# Fitting a nanobody to a DUF433 protein

A surface that mixes hydrocarbon with polar groups poses a chemical problem: a binder must cover the greasy parts while replacing the hydrogen bonds that buried polar atoms once made with water. This site on a bacterial DUF433 domain-containing protein was such a surface, with aliphatic and aromatic side chains lying among amides and charges.

Target sequence: MESQPGVCGGEACIVRTRIPVWVLVQARRLNTSEADLLLAYPTLRAEDLANAWAYHRSHPEEIERQIQANEAA

Starting nanobody: QVQLVETGGGLVQTGGSLRLSCKASGRSGIIITMGWFRQAPGKERDFVAKIGAATGRITYADSVKGRFTISRDNASNMVYLLMNNLKPEDTAVYYCAAKALVLTSSGGVKREHYWGQGTQVTVSS

Predicted starting complex, target first:
Amino acid sequence: MESQPGVCGGEACIVRTRIPVWVLVQARRLNTSEADLLLAYPTLRAEDLANAWAYHRSHPEEIERQIQANEAA
Amino acid sequence: QVQLVETGGGLVQTGGSLRLSCKASGRSGIIITMGWFRQAPGKERDFVAKIGAATGRITYADSVKGRFTISRDNASNMVYLLMNNLKPEDTAVYYCAAKALVLTSSGGVKREHYWGQGTQVTVSS
Repeated sequence: MESQPGVCGGEACIVRTRIPVWVLVQARRLNTSEADLLLAYPTLRAEDLANAWAYHRSHPEEIERQIQANEAA
Repeated sequence: QVQLVETGGGLVQTGGSLRLSCKASGRSGIIITMGWFRQAPGKERDFVAKIGAATGRITYADSVKGRFTISRDNASNMVYLLMNNLKPEDTAVYYCAAKALVLTSSGGVKREHYWGQGTQVTVSS
């Protein structure tokens, strides 16, 4: 059973941590492992990553748009 | 923190070519964009080129389009600027730049911008 991420400043986020979903997706695209993500962001748990991946799967255009916009800015 | 070190600057004649390199080191945050800016004496730092780390999307300033090529090697965290058909107006200190997402003390992320020390490019007429 999956839970949905919340919203932080208009972006889907892991609410407890305020880390946006697009950040985690970008990191995975750049080959940052889940272990390294949990180390780099100590407030994250493995469950949060699973929820982020599920959100990306159901909202691919939103997440891609956010990655592109933040890389462009 | 992220440290950026530029190499490859020098003196070149009009019409010549140079290749700048920038190595990113340090593991604070996730780099999302790398690029190049330049600053001529007495002027503000101007955008030259950038490349998105995840998308590979490239943007050039109009003044360098068609003459400069940016590229990146993700495995080595290197970014390159190949400068062809150089003109005296390209004379400047060239800075490597990176935008990264770093963890804040409150548990979220923020954008941080990092700059190299710069490398001088001088184009003689």

The nanobody met the site with its three binding loops, CDR1, CDR2 and CDR3. Numbering is sequential along each chain and follows no antibody scheme. Each round mutated the working design, the best sequence up to that point. All structures and binding changes were computed from modelled interfaces, and none was measured.

## Round 1: G107D

Gly107 in CDR3 only grazed the target's Thr17 and Ile19. The prediction for G107D was that binding stayed flat, and the mutation was not kept. The aspartate brushed target Thr17 and Arg18, while binder Val109 gained packing against target Val23. Position 107 was probably too peripheral for the added charge to matter.

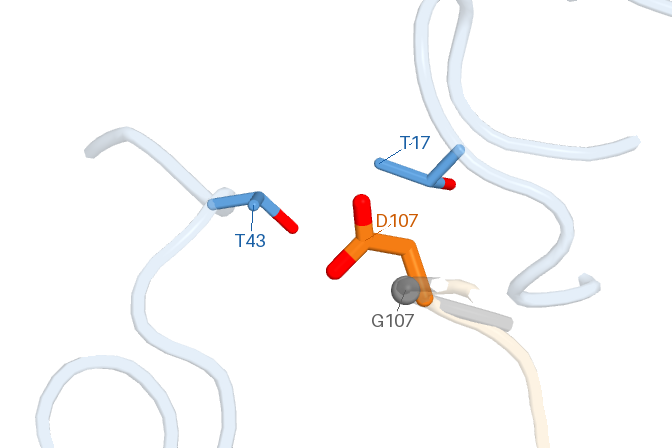
G107D beside target Thr17 and Thr43, with the old side chain in gray, the new one in orange and target residues in blue. These views use one predicted model apiece and draw its polar contacts as dashes; the discussion ignores those that don't recur across predictions.

## Round 2: I31D+G52Y+A54M

Ile31 in CDR1 lightly touched target Leu30, as Gly52 in CDR2 did target Glu71. Ala54, also in CDR2, packed against the target's Gln26, Arg29 and Leu30, its backbone hydrogen-bonding to Glu71. In the model, I31D+G52Y+A54M appeared detrimental to binding and was discarded. No reliable complex emerged, and the loss could not be assigned to any one mutation.

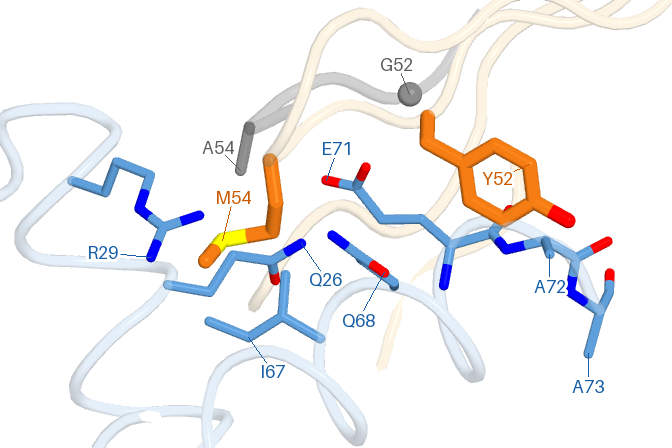
A54M and G52Y laid onto the working design's pose, near target Gln26, Arg29, Ile67 and Glu71.

## Round 3: A53H+V109M

Ala53 in CDR2 rested on target Leu30 and made a backbone hydrogen bond to Glu71, while Val109 in CDR3 lay against target Pro20 and Tyr41. The thing to know about A53H+V109M is that it weakened the predicted interaction, so it was dropped. The variant could not be placed with confidence. Either larger side chain might have crowded the interface.

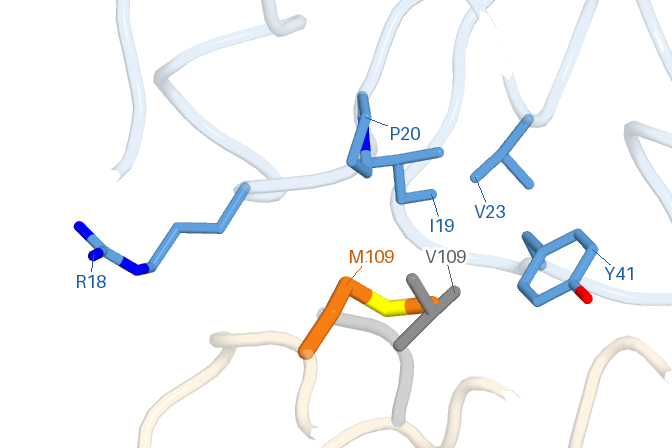
V109M with target Ile19, Pro20, Val23 and Tyr41.

## Round 4: T33Y+G107L+G108L

Thr33 in CDR1 hydrogen-bonded to the backbone of target Glu71. In CDR3, Gly107 skimmed target Thr17 and Ile19, and Gly108 shared a backbone hydrogen bond with Thr17. The T33Y+G107L+G108L variant, modelled with the target, was seemingly no different as a binder and was not adopted.

Leu107 packed against target Thr43, but Tyr33 and Leu108 lacked their predecessors' hydrogen bonds. Binder Lys99 lost its bonds too, and binder Ile32 left target Gln26. The new packing may have offset these losses.

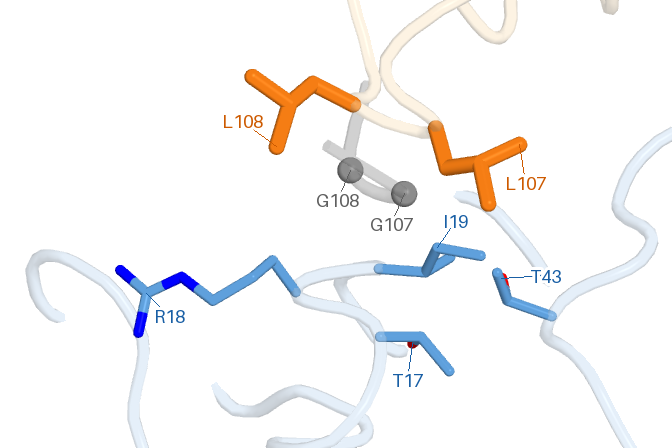
G107L and G108L with target Thr17, Arg18, Ile19 and Thr43.

## Round 5: G52D

Gly52 in CDR2 made only glancing contact with target Glu71. G52D was expected to weaken the complex and was rejected. The aspartate's contacts could not be established. Repulsion from Glu71 was possible, but a shortage of room would also fit the earlier variant containing Tyr52.

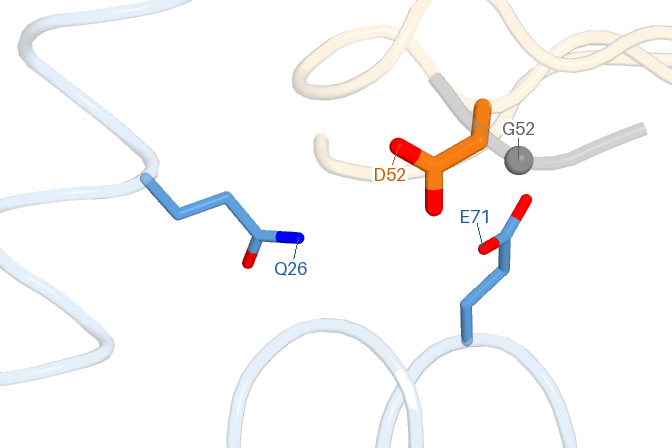
G52D with target Gln26 and Glu71.

## Round 6: I32V+G52F+G108W

Ile32 in CDR1 packed against target Gln26 and Asn70, Gly52 in CDR2 bordered target Glu71, and Gly108 in CDR3 bonded to the backbone of target Thr17. The computed call for I32V+G52F+G108W was that binding went down, and the working design stood. No dependable binding geometry was found. Crowding at position 52 was again plausible, though the other mutations could have contributed.

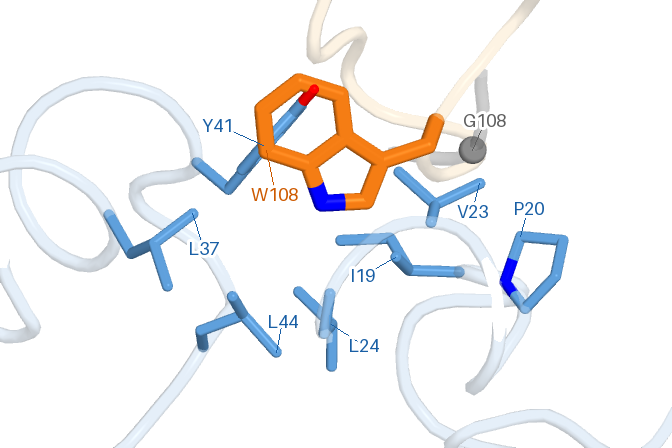
G108W laid onto the working design's pose, near target Ile19, Pro20, Val23 and Tyr41.

## Round 7: L103F

Leu103 in CDR3 lay against target Tyr41. L103F appeared beneficial to predicted binding and entered the working design. Phe103 kept the same partner, while target Gln26 gained packing from binder Ile30 and lost it from binder Ala54. A flat aromatic ring probably met the tyrosine over a broader surface than branched leucine could.

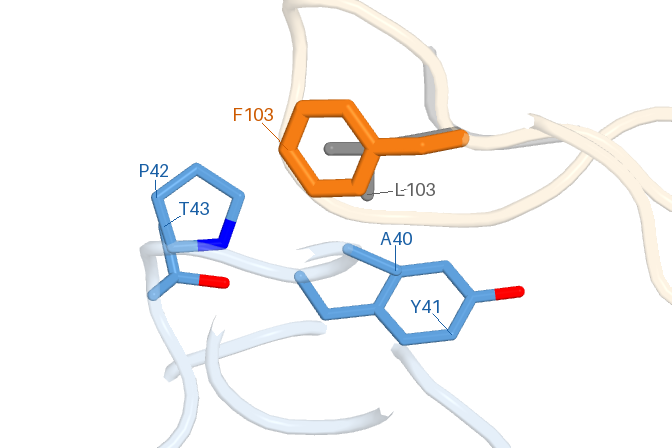
L103F with target Ala40, Tyr41, Pro42 and Thr43.

## Round 8: I30T+G52K+K99H

Ile30 in CDR1 covered target Gln26 and Ala27, and Gly52 still bordered target Glu71. Lys99 in CDR3 hydrogen-bonded to the target backbone at Asn70 and Ala73. The main point about I30T+G52K+K99H is that it greatly weakened the modelled interaction, so it was discarded.

No trustworthy structure resulted. Histidine may have been too short to replace lysine's bonds. Position 52 had also now carried acidic, basic and aromatic residues in losing variants, which suggested a problem of size more than charge.

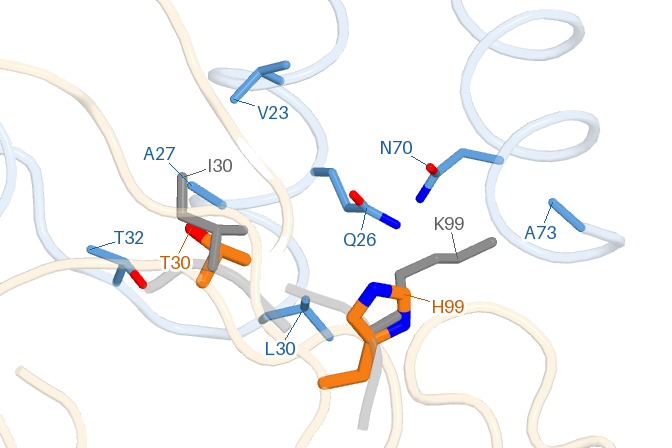
I30T and K99H with target Gln26, Ala27, Asn70 and Ala73.

## Round 9: A54V

Ala54 in CDR2 now packed only against target Arg29, with its backbone bonded to Glu71. The A54V variant, modelled in the complex, was seemingly a stronger binder and was carried forward. Val54 kept the hydrogen bond and reached the target's Gln26, Arg29, Leu30 and Ile67. Its two extra methyl groups likely filled space between these helical residues.

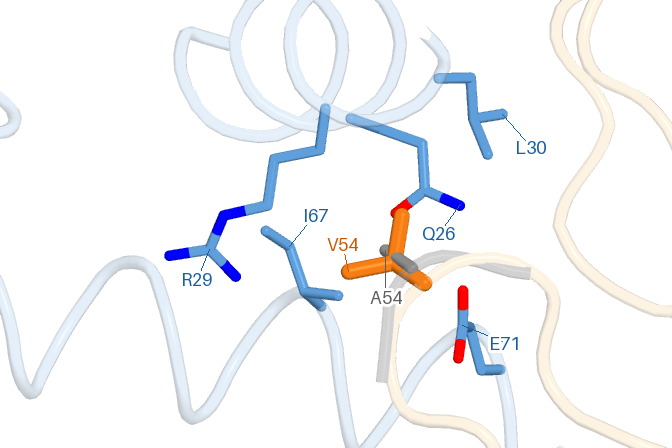
A54V with target Gln26, Arg29, Leu30, Ile67 and Glu71.

## Round 10: G108E

By this stage Gly108 in CDR3 merely brushed target Arg18 and Ile19. G108E was expected to weaken the complex and was set aside. The glutamate found no stable partner, despite the nearby arginine. The contacts did not explain the loss, and leucine had been tolerated here alongside other mutations.

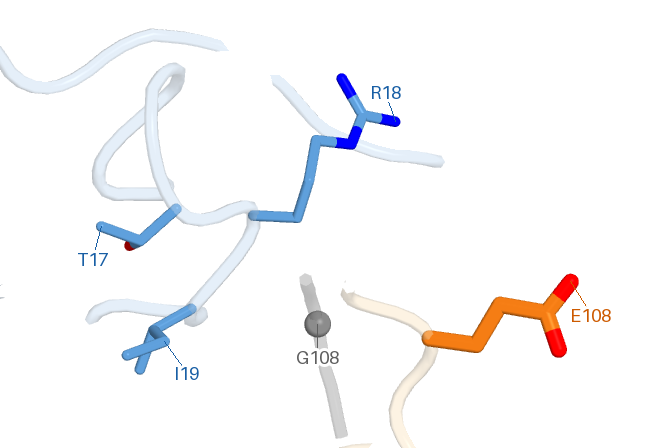
G108E with target Thr17, Arg18 and Ile19.

## Round 11: G29W+T33H+K50L

In CDR1, Gly29 grazed target Tyr41 and Thr33 bonded to the backbone of target Glu71. Lys50 in CDR2 bonded to the backbone of target Ala72. The call for G29W+T33H+K50L was that predicted binding fell, and none of the mutations was kept.

His33 preserved its hydrogen bond, but Trp29 made no lasting contact and Leu50 only skimmed target Glu71. Binder Lys99 also lost its bond to target Ala73. Since leucine's side chain cannot donate a hydrogen bond, a looser hold on the end of the target chain was one likely cause.

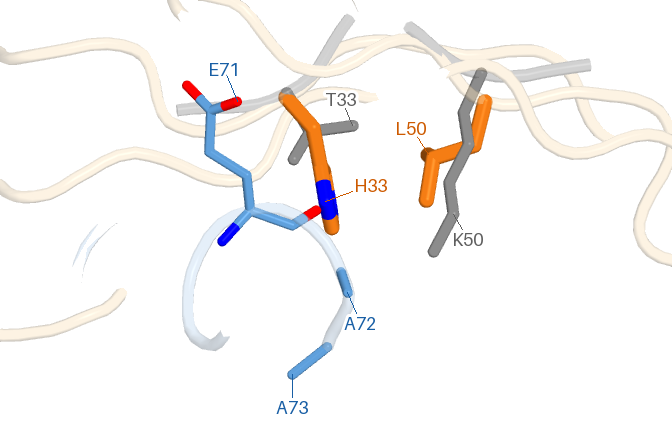
T33H and K50L with target Glu71, Ala72 and Ala73.

## Round 12: F103W+V109M

In CDR3, Phe103 packed against target Ile19 and Tyr41, and Val109 against target Val23. F103W+V109M appeared severely detrimental to computed binding and was rejected. The model settled on no clear arrangement. The larger residues may have overfilled this hydrophobic patch, but neither was tested alone.

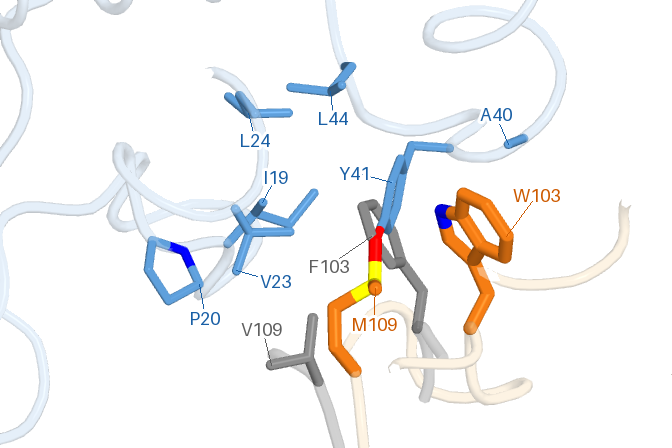
F103W and V109M with target Ile19, Pro20, Val23 and Tyr41.

## Round 13: F103L

This mutation restored the original leucine where Phe103 met target Ile19 and Tyr41. The thing to know about F103L is that it sharply weakened the predicted interaction, so phenylalanine stayed. Leu103 touched both partners, although binder Lys99 lost its bond to target Asn70. The result supported a better fit for the ring, but the contacts hardly explained so large a drop.

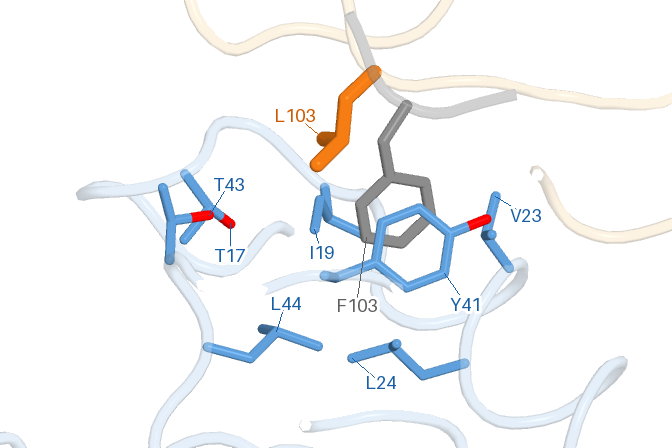
F103L with target Ile19, Val23, Tyr41 and Thr43.

## Round 14: V109A

Val109 in CDR3 sat against target Val23. Modelled with the target, the V109A variant was seemingly a weaker binder and was dropped. Ala109 held no steady contact, presumably because a lone methyl group could not reach the hydrophobic surface.

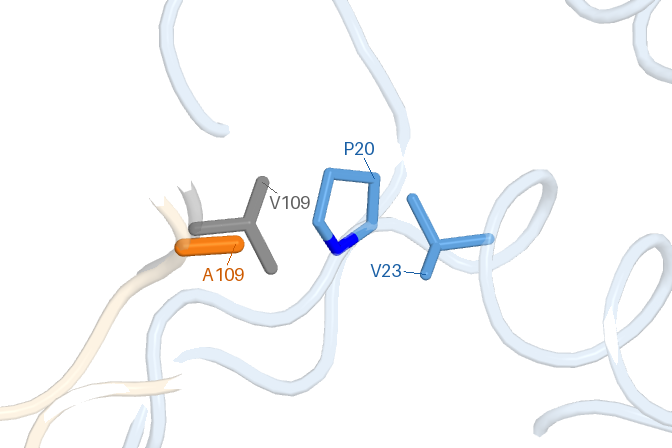
V109A with target Pro20 and Val23.

## Round 15: S28Y

Ser28 in CDR1 scarcely reached target Tyr41. S28Y was expected to leave the strength of the complex about unchanged, and it was not retained. Tyr28 did pack against target Ala40, but a contact at the rim probably buried too little surface to help.

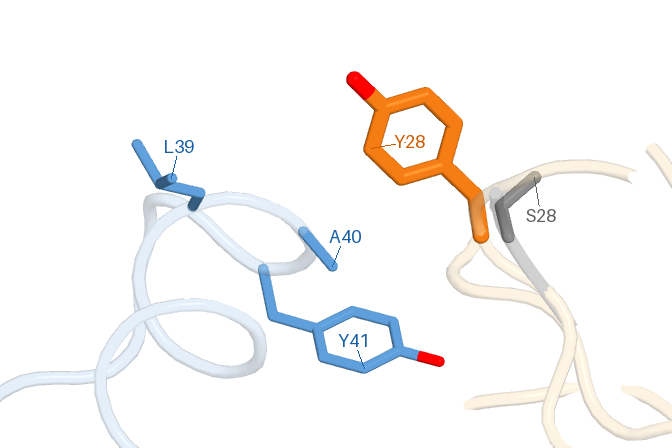
S28Y with target Leu39, Ala40 and Tyr41.

## Round 16: I31L+I32L

In CDR1, the backbone of Ile31 hydrogen-bonded to target Gln26, and Ile32 leaned on target Glu71. The prediction for I31L+I32L was that binding went up, and both mutations joined the working design.

Leu31 kept the backbone bond, while Leu32 packed against target Trp22 and Gln26. Leucine branches one carbon farther from the backbone than isoleucine, a shape that may have suited this helix better. The separate contributions were not resolved.

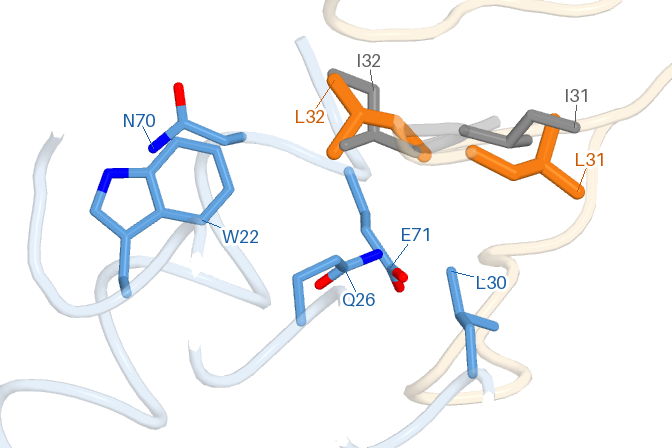
I31L and I32L with target Trp22, Gln26, Leu30 and Glu71.

## Round 17: S28N+I30Q+A53M

In CDR1, Ser28 had no stable partner, while Ile30 packed against target Gln26, Ala27 and Tyr41. The backbone of Ala53 in CDR2 bonded to target Glu71. S28N+I30Q+A53M appeared beneficial to modelled binding and was adopted.

Gln30 still rested on target Ala27 and added hydrogen bonds to Gln26, Tyr41 and the backbone of Val23. Asn28 remained free, and Met53 kept the backbone bond. Binder Phe103 gained target Thr43, and binder Val109 shifted from target Val23 to Ile19. Glutamine's amide, both a donor and an acceptor, offered a plausible reason for the gain, although no variant isolated it.

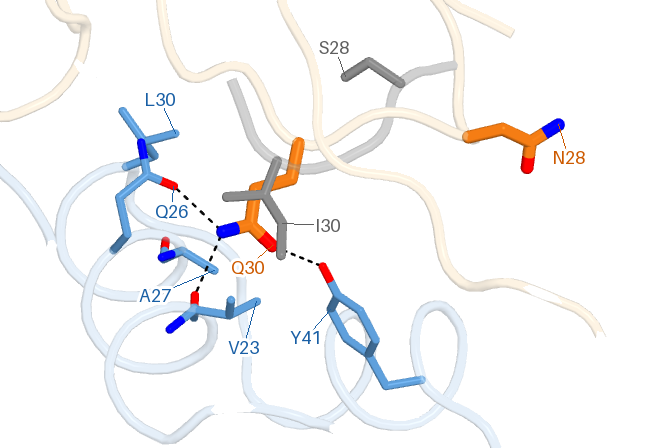
I30Q and S28N with target Val23, Gln26, Ala27 and Tyr41.

## The design with S28N+I30Q+I31L+I32L+A53M+A54V+L103F

The best design combined the mutations of rounds 7, 9, 16 and 17. It was predicted to bind far better than the starting nanobody, and its interface was modelled with confidence.

Final sequence: QVQLVETGGGLVQTGGSLRLSCKASGRNGQLLTMGWFRQAPGKERDFVAKIGMVTGRITYADSVKGRFTISRDNASNMVYLLMNNLKPEDTAVYYCAAKALVFTSSGGVKREHYWGQGTQVTVSS

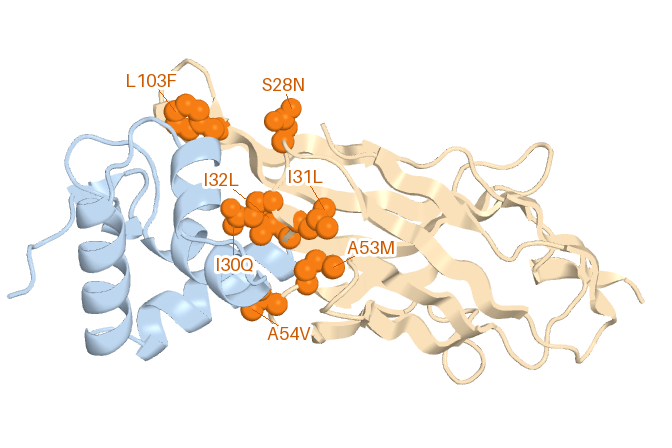
The whole final complex, with the target in pale blue, the binder in pale orange and the side chains that differ from the start as orange spheres.

## What this target wants from a binder

The predictions favored hydrophobic side chains of well-matched size. In CDR3, Phe103 and Val109 covered target Ile19 and Tyr41, while Leu101 met target Trp22 and Val23. In CDR2, Val54 fitted among target Gln26, Arg29, Leu30 and Ile67. Single mutations supported the choices at 54, 103 and 109, whereas Leu32 against target Trp22 and the polar Gln30 were favored only within combinations.

The favored models also retained a polar network at the end of the target chain. Target Glu71 bonded to binder Thr33, Thr55 and the backbone of positions 53 to 55. The long donors Lys50, Lys99 and Arg111 of the binder together held target Asn70, Ala72 and Ala73.

The predictions argued against replacing the binder's Gly52, shrinking Phe103 or Val109, or putting glutamate at 108. Combinations that enlarged Phe103 or Val109, or removed Lys50 or Lys99, also fared poorly. Aspartate at 107 and tyrosine at 28, both at the rim, brought no predicted gain.